Q: What surface of the target does this binder cover?

A: The target is the bacterial endoribonuclease YbeY. The 90-residue minibinder pairs a strand with the edge of the target's beta sheet, lays helices across the sheet's face, and reaches a loop toward a histidine-bearing helix. All structures and binding outcomes here are computed, not measured.

Q: The target sequence is: MGSRSRGNQIAVASAGVRVPLGAKLLRQIVEAVLEKERKSGAMVNLTFLSAGRMRSLHRRAFGRSSLTDVIAFSLAHGGTVVGDIYICPQVARKNAKELGVRFREEIVRLVVHGTLHVLGYDHPEGEARQRSPMWLRQERYVRSLAS

The starting binder is: SIAEIVNSGGNGFLYIPAENISLDLAQELIKNFVSTHSDPEVLKDMLKVLLEILEEKIDKFSDEDPELVEKARKFLEKMKKYLESLEKSQ

Binder Leu14 touches target His58, Phe62, Thr68 and Ile71, while binder Leu29 touches target Phe73 and Tyr86. Is weaker binding predicted for Leu14 to Thr with Leu29 to Tyr?

A: Yes, much weaker binding is predicted. No reliable bound arrangement emerges, and neither mutation can be singled out. The parent, meaning the best design so far, changes only when a trial improves on it.

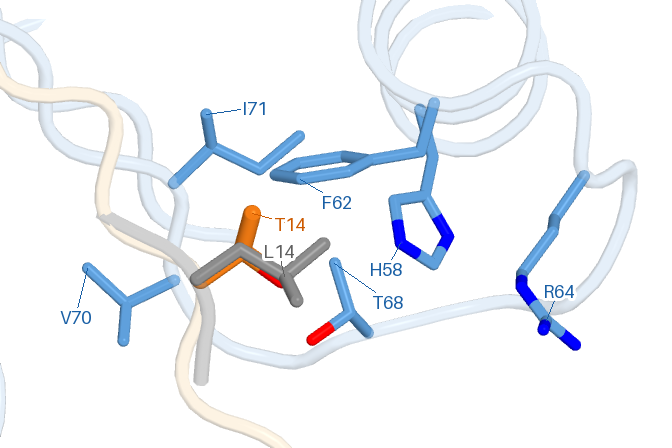
Leu14 to Thr near target His58, Phe62 and Ile71, with the old side chain gray, the new orange and target residues blue. In every panel, a dashed line is a polar contact in that particular model; the description keeps to bonds found in a majority of the models.

Q: Binder Glu52 hydrogen-bonds to target His77. What's the outcome of Glu52 to Gln?

A: No meaningful shift is predicted. Glutamine keeps the bond, suggesting the charge is dispensable.

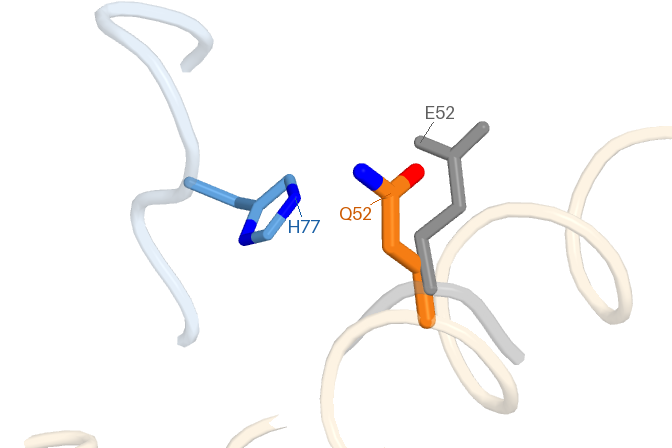
Glu52 to Gln beside target His77.

Q: Binder loop residue Phe13 rests against target Val70, Ala72, His113, Gly114 and His117. Is binding lost with Phe13 to Tyr?

A: No, a gain is predicted, and Tyr13 is kept. It contacts target Val70, Leu110, His113, Arg129 and Trp135, and its backbone bonds to Asp69. A hydroxyl-bearing ring may suit this partly polar site.

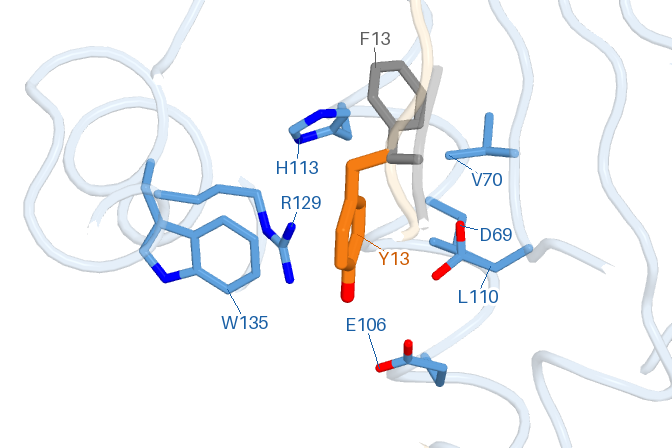
Phe13 to Tyr among target Leu110, His113, Arg129 and Trp135.

Q: Binder Gly10 has no stable target contact. What does Gly10 to Asn do to affinity?

A: Lowers it, by prediction. Asparagine finds no lasting partner either; the loop may need glycine's backbone freedom.

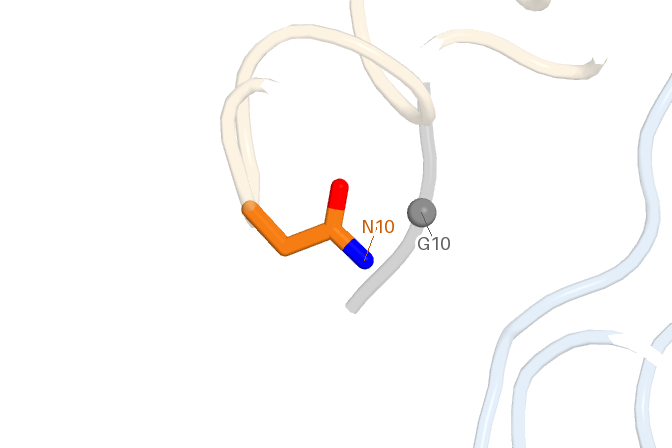
Gly10 to Asn, superimposed, with no target residue nearby.

Q: Binder Tyr15 touches target Ala72, Ser74, His117 and Asp122; binder Glu56 hydrogen-bonds to target His77. Is Tyr15 to Lys with Glu56 to Met expected to bind less well than the parent?

A: Yes, far weaker binding is expected. Lysine only grazes target Ala72 and Gly120, and methionine makes no lasting contact. Losing the ring's packing and losing the hydrogen bond could both matter.

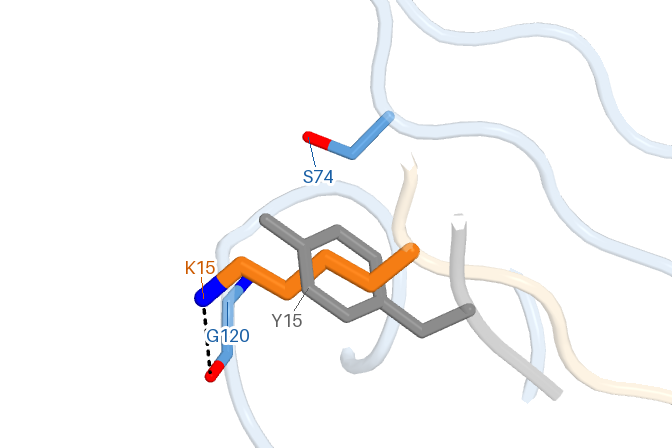
Tyr15 to Lys, superimposed, near target Ser74 and Gly120.

Q: Binder Ser1 has no regular partner on the target. What's the outcome of Ser1 to Phe?

A: A predicted reduction in binding. Phenylalanine finds no partner either, and the contacts offer no clear explanation.

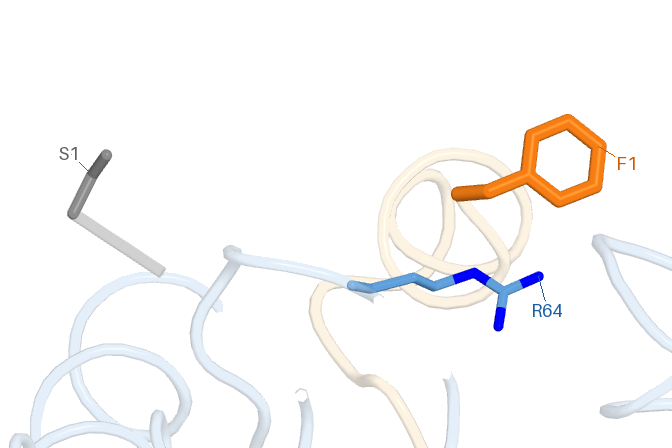
Ser1 to Phe, superimposed, with target Arg64.

Q: Besides its side-chain packing, binder Leu14 pairs its backbone with target Val70 and Ala72. Is binding lost with Leu14 to His?

A: Yes, predicted binding declines. Histidine hydrogen-bonds to target His58 and Thr68, but the Val70 pairing disappears. Polar bonds apparently cannot replace leucine's hydrophobic fit.

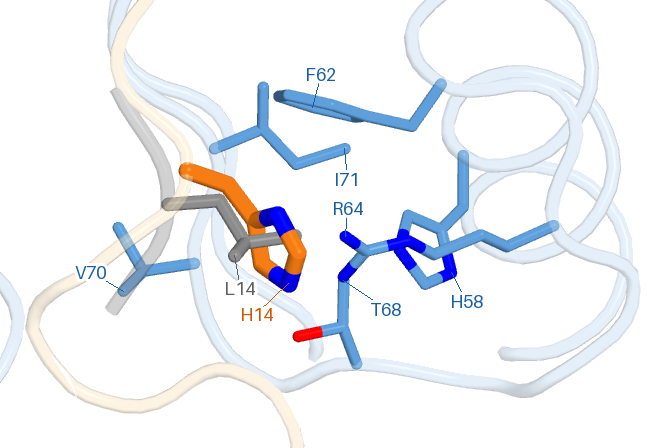
Leu14 to His among target His58, Thr68 and Val70.

Q: With binder Tyr15 against target His117 and its neighbours, and binder Glu56 bonded to target His77, what does Tyr15 to Met with Glu56 to Asp do?

A: It lowers computed affinity. Methionine retains only target His117, and aspartate scarcely reaches His77. Either loss could contribute.

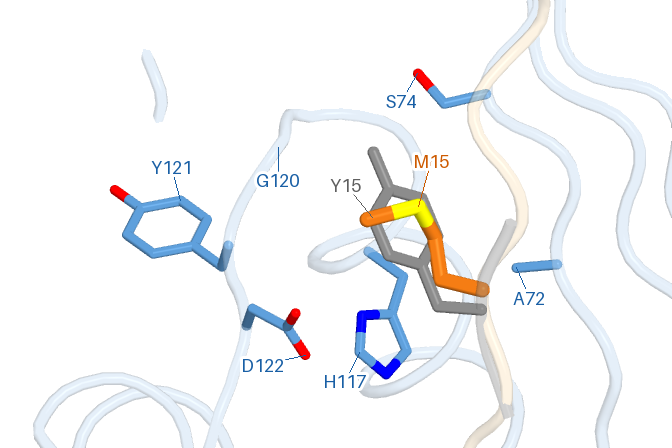
Tyr15 to Met near target Ala72, Ser74, His117 and Asp122.

Q: Binder Leu14 sits by target His58 and Phe62. Is weaker binding expected from Leu14 to Trp?

A: Yes, weaker binding is expected. Tryptophan bonds to target His58 and reaches Arg64, but binder Tyr13 loses its bond to target Asp69. The ring may disturb the neighbouring fit.

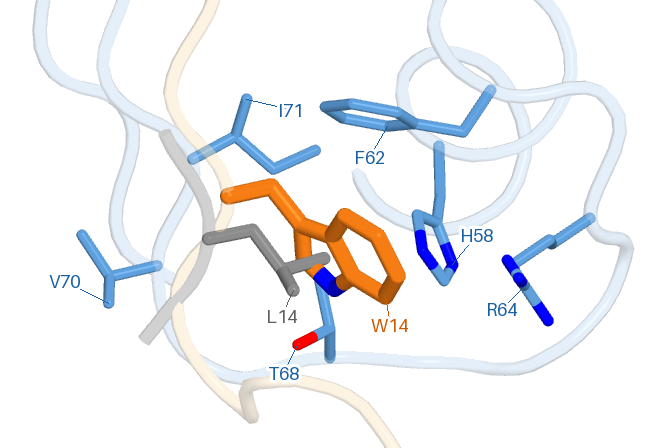
Leu14 to Trp among target His58, Phe62 and Arg64.

Q: Binder Glu56 reaches target His77 from the third helix. What's the outcome of Glu56 to Asp alone?

A: A reduction in modelled binding. Aspartate keeps the charge but only brushes the histidine, probably being too short for the hydrogen bond.

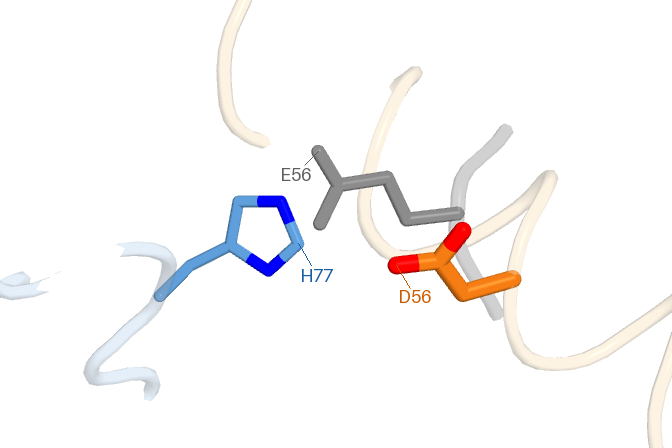
Glu56 to Asp beside target His77.

Q: Binder loop residue Gly9 makes no persistent target contact. Is binding lost with Gly9 to Pro?

A: No, it's predicted to improve, and Pro9 joins the parent. Proline makes no persistent contact either, but may stiffen the loop in a useful shape.

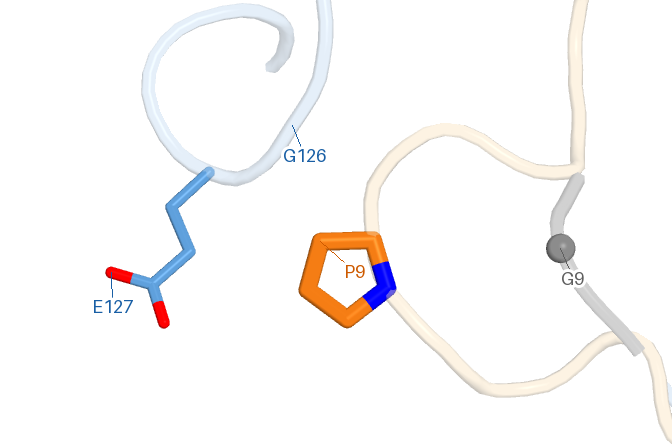
Gly9 to Pro, superimposed, with target Gly126 and Glu127.

Q: Binder Leu14 nestles among target His58, Phe62, Thr68 and Ile71. What does Leu14 to Phe do to affinity?

A: Lowers it sharply, by prediction. Phenylalanine keeps those contacts and adds target Arg64, while binder Tyr15 loses target Ala72 and Asp122. Rings of three sizes have fared worse here, suggesting that leucine's shape matters.

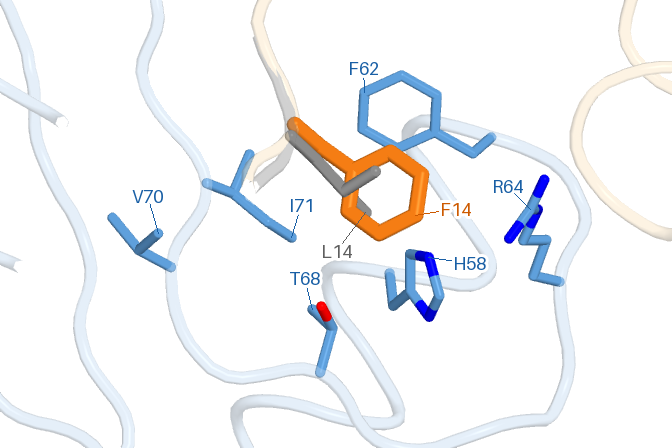
Leu14 to Phe among target His58, Phe62, Arg64 and Ile71.

Q: Binder Glu4, in the first helix, grazes target Leu67. Is Glu4 to Ala expected to bind less well?

A: Yes, weaker binding is expected. Alanine loses that touch, though so faint a contact hardly explains the result.

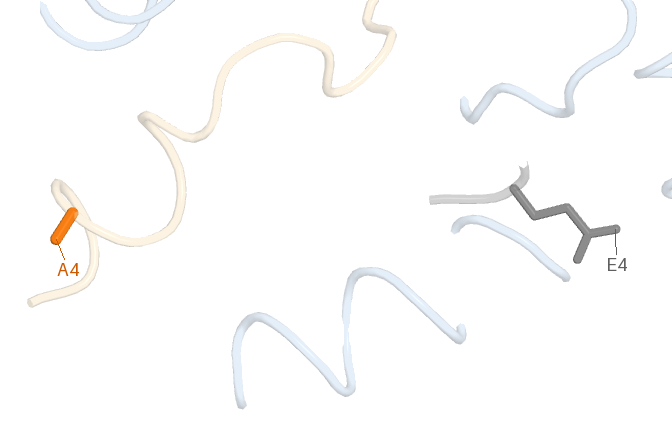
Glu4 to Ala, superimposed, with no target residue nearby.

Q: Binder Glu4 skims target Leu67, and binder Tyr15 meets target Ala72, Ser74, His117 and Asp122. What's the outcome of Glu4 to Lys with Tyr15 to Trp?

A: A predicted reduction. Lysine has no stable contact; tryptophan bonds to the backbone of target His117 but loses Ser74. Charge reversal, ring bulk or both may be responsible.

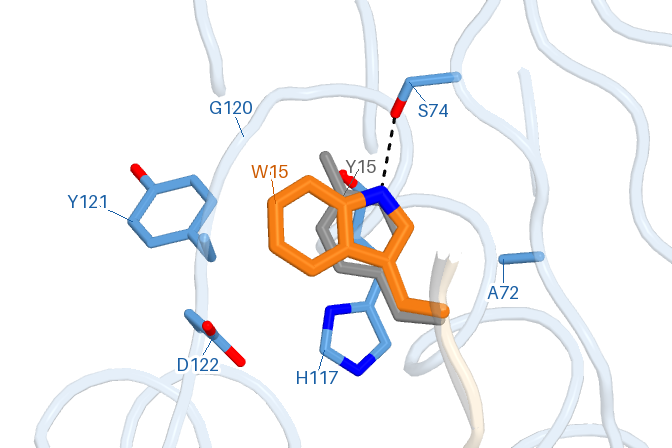
Tyr15 to Trp near target Ser74, His117 and Asp122.

Q: Binder Ala18 pairs its backbone with target Ser74 and touches Leu75; binder Asn32 touches target Tyr86. Is binding lost with Ala18 to Leu plus Asn32 to Trp?

A: Yes, predicted binding falls steeply. Leucine keeps alanine's contacts and tryptophan adds target Leu49 and Arg53, but the binder shifts, and its Tyr13 and Leu14 lose contacts. Bulk at either position may displace it.

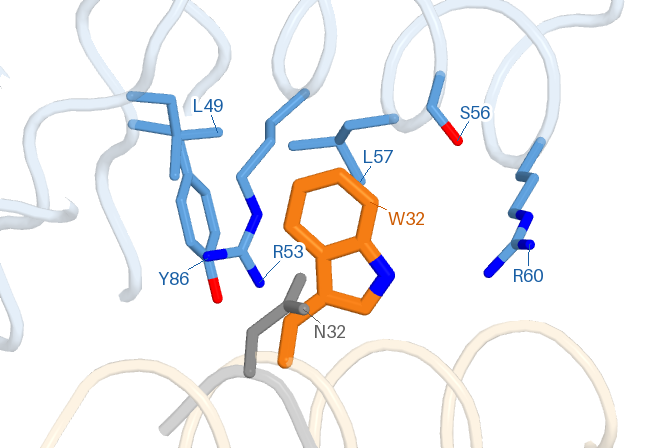
Asn32 to Trp near target Leu49, Arg53 and Tyr86.

Q: From those same parent contacts, what does Ala18 to Pro with Asn32 to Leu do to affinity?

A: Raises it, by prediction, and both carry forward. Proline gives up the backbone bond but lies against target Ser74 and Leu75. Leucine meets target Leu49, Leu57 and Tyr86. A stiffer loop, better hydrophobic coverage or both could explain the gain.

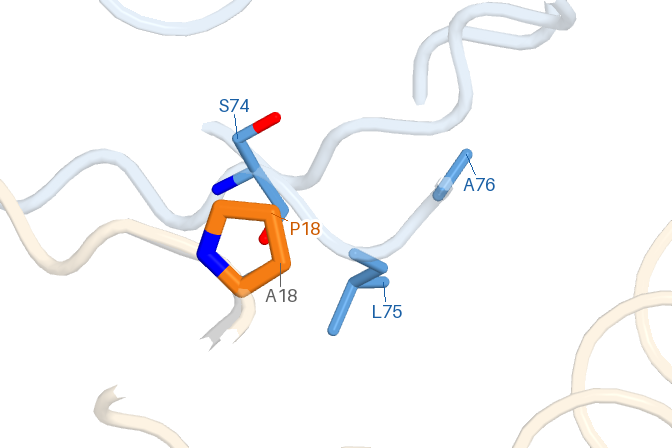
Ala18 to Pro beside target Ser74, Leu75 and Ala76.

Q: Binder Ile16 touches target Ala61, Phe62 and Phe73; binder Leu50 just brushes target Leu75 and Val82. Is weaker binding predicted for Ile16 to Val with Leu50 to Arg?

A: No, better binding is predicted, and both are kept. Valine loses target Ala61 but preserves the strand pairing. Arginine touches target Leu75, bonds to Gly83's backbone and forms a salt bridge with Asp84. Those polar links plausibly help, though neither mutation is tried alone.

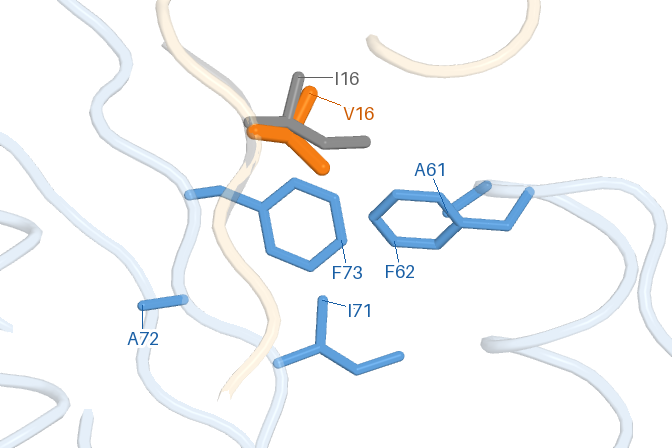
Ile16 to Val near target Ala61, Phe62 and Phe73.

Q: Binder Pro17 lightly touches target Ser74. What's the outcome of Pro17 to Thr?

A: A reduction in computed binding. The light touch remains, but binder Tyr13, Tyr15 and Pro18 lose contacts, so proline may hold this segment in shape.

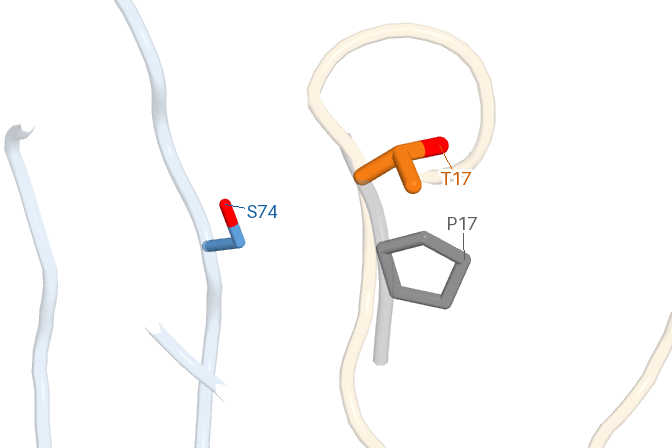
Pro17 to Thr beside target Ser74.

Q: Binder Ser1 still lacks a stable target contact. Is binding lost with Ser1 to Asn?

A: No, it's predicted to be preserved. Asparagine also stays unengaged, probably explaining the similarity, and the parent stands.

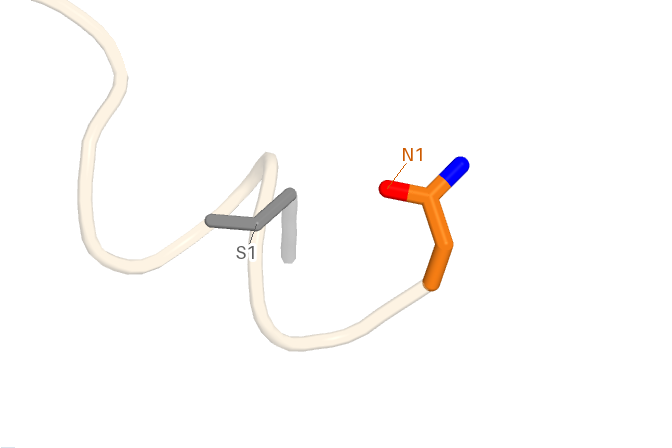
Ser1 to Asn, superimposed, with no target residue nearby.

Q: Which design is best overall?

A: The one combining Gly9 to Pro, Phe13 to Tyr, Ile16 to Val, Ala18 to Pro, Asn32 to Leu and Leu50 to Arg. It is predicted to bind far better than the start, with a confidently modelled interface.

Its sequence is: SIAEIVNSPGNGYLYVPPENISLDLAQELIKLFVSTHSDPEVLKDMLKVRLEILEEKIDKFSDEDPELVEKARKFLEKMKKYLESLEKSQ

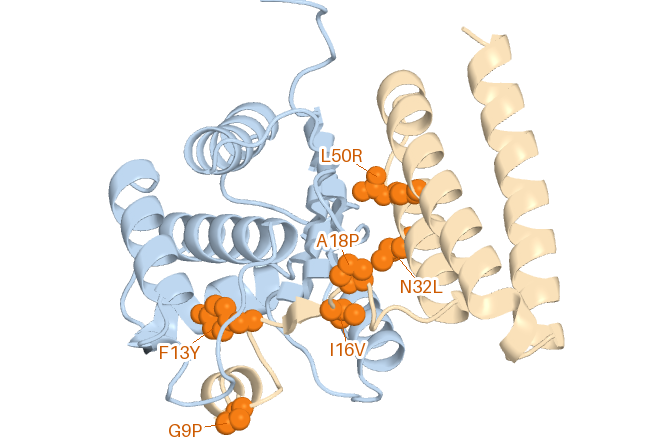
The final complex, with the target pale blue, the binder pale orange and changed side chains as orange spheres.

Q: What does this target want from a binder?

A: The predictions favor a binder strand at positions 14 to 16, paired with the backbone of target Val70, Ala72 and Ser74. Binder Leu14 and Val16 supply aliphatic packing against target Phe62, while tyrosines at 13 and 15 meet target His113 and His117. In the flanking binder loops, the predictions favor Pro9, Gly10 and Pro17.

On the binder's helices, they favor leucine at 32 for target Leu49, Leu57 and Tyr86, and arginine at 50 for target Asp84, though these gains are shared with binder Pro18 and Val16 respectively. Glutamate is preferred to aspartate at binder position 56.

They disfavor rings at binder position 14, phenylalanine at 1 and alanine at 4. Replacing Tyr15, or combining Leu18 with Trp32, also looks unfavorable, on evidence from paired mutations only. Extra contacts alone are a poor guide, since several larger side chains touch more of the target while predicted binding falls.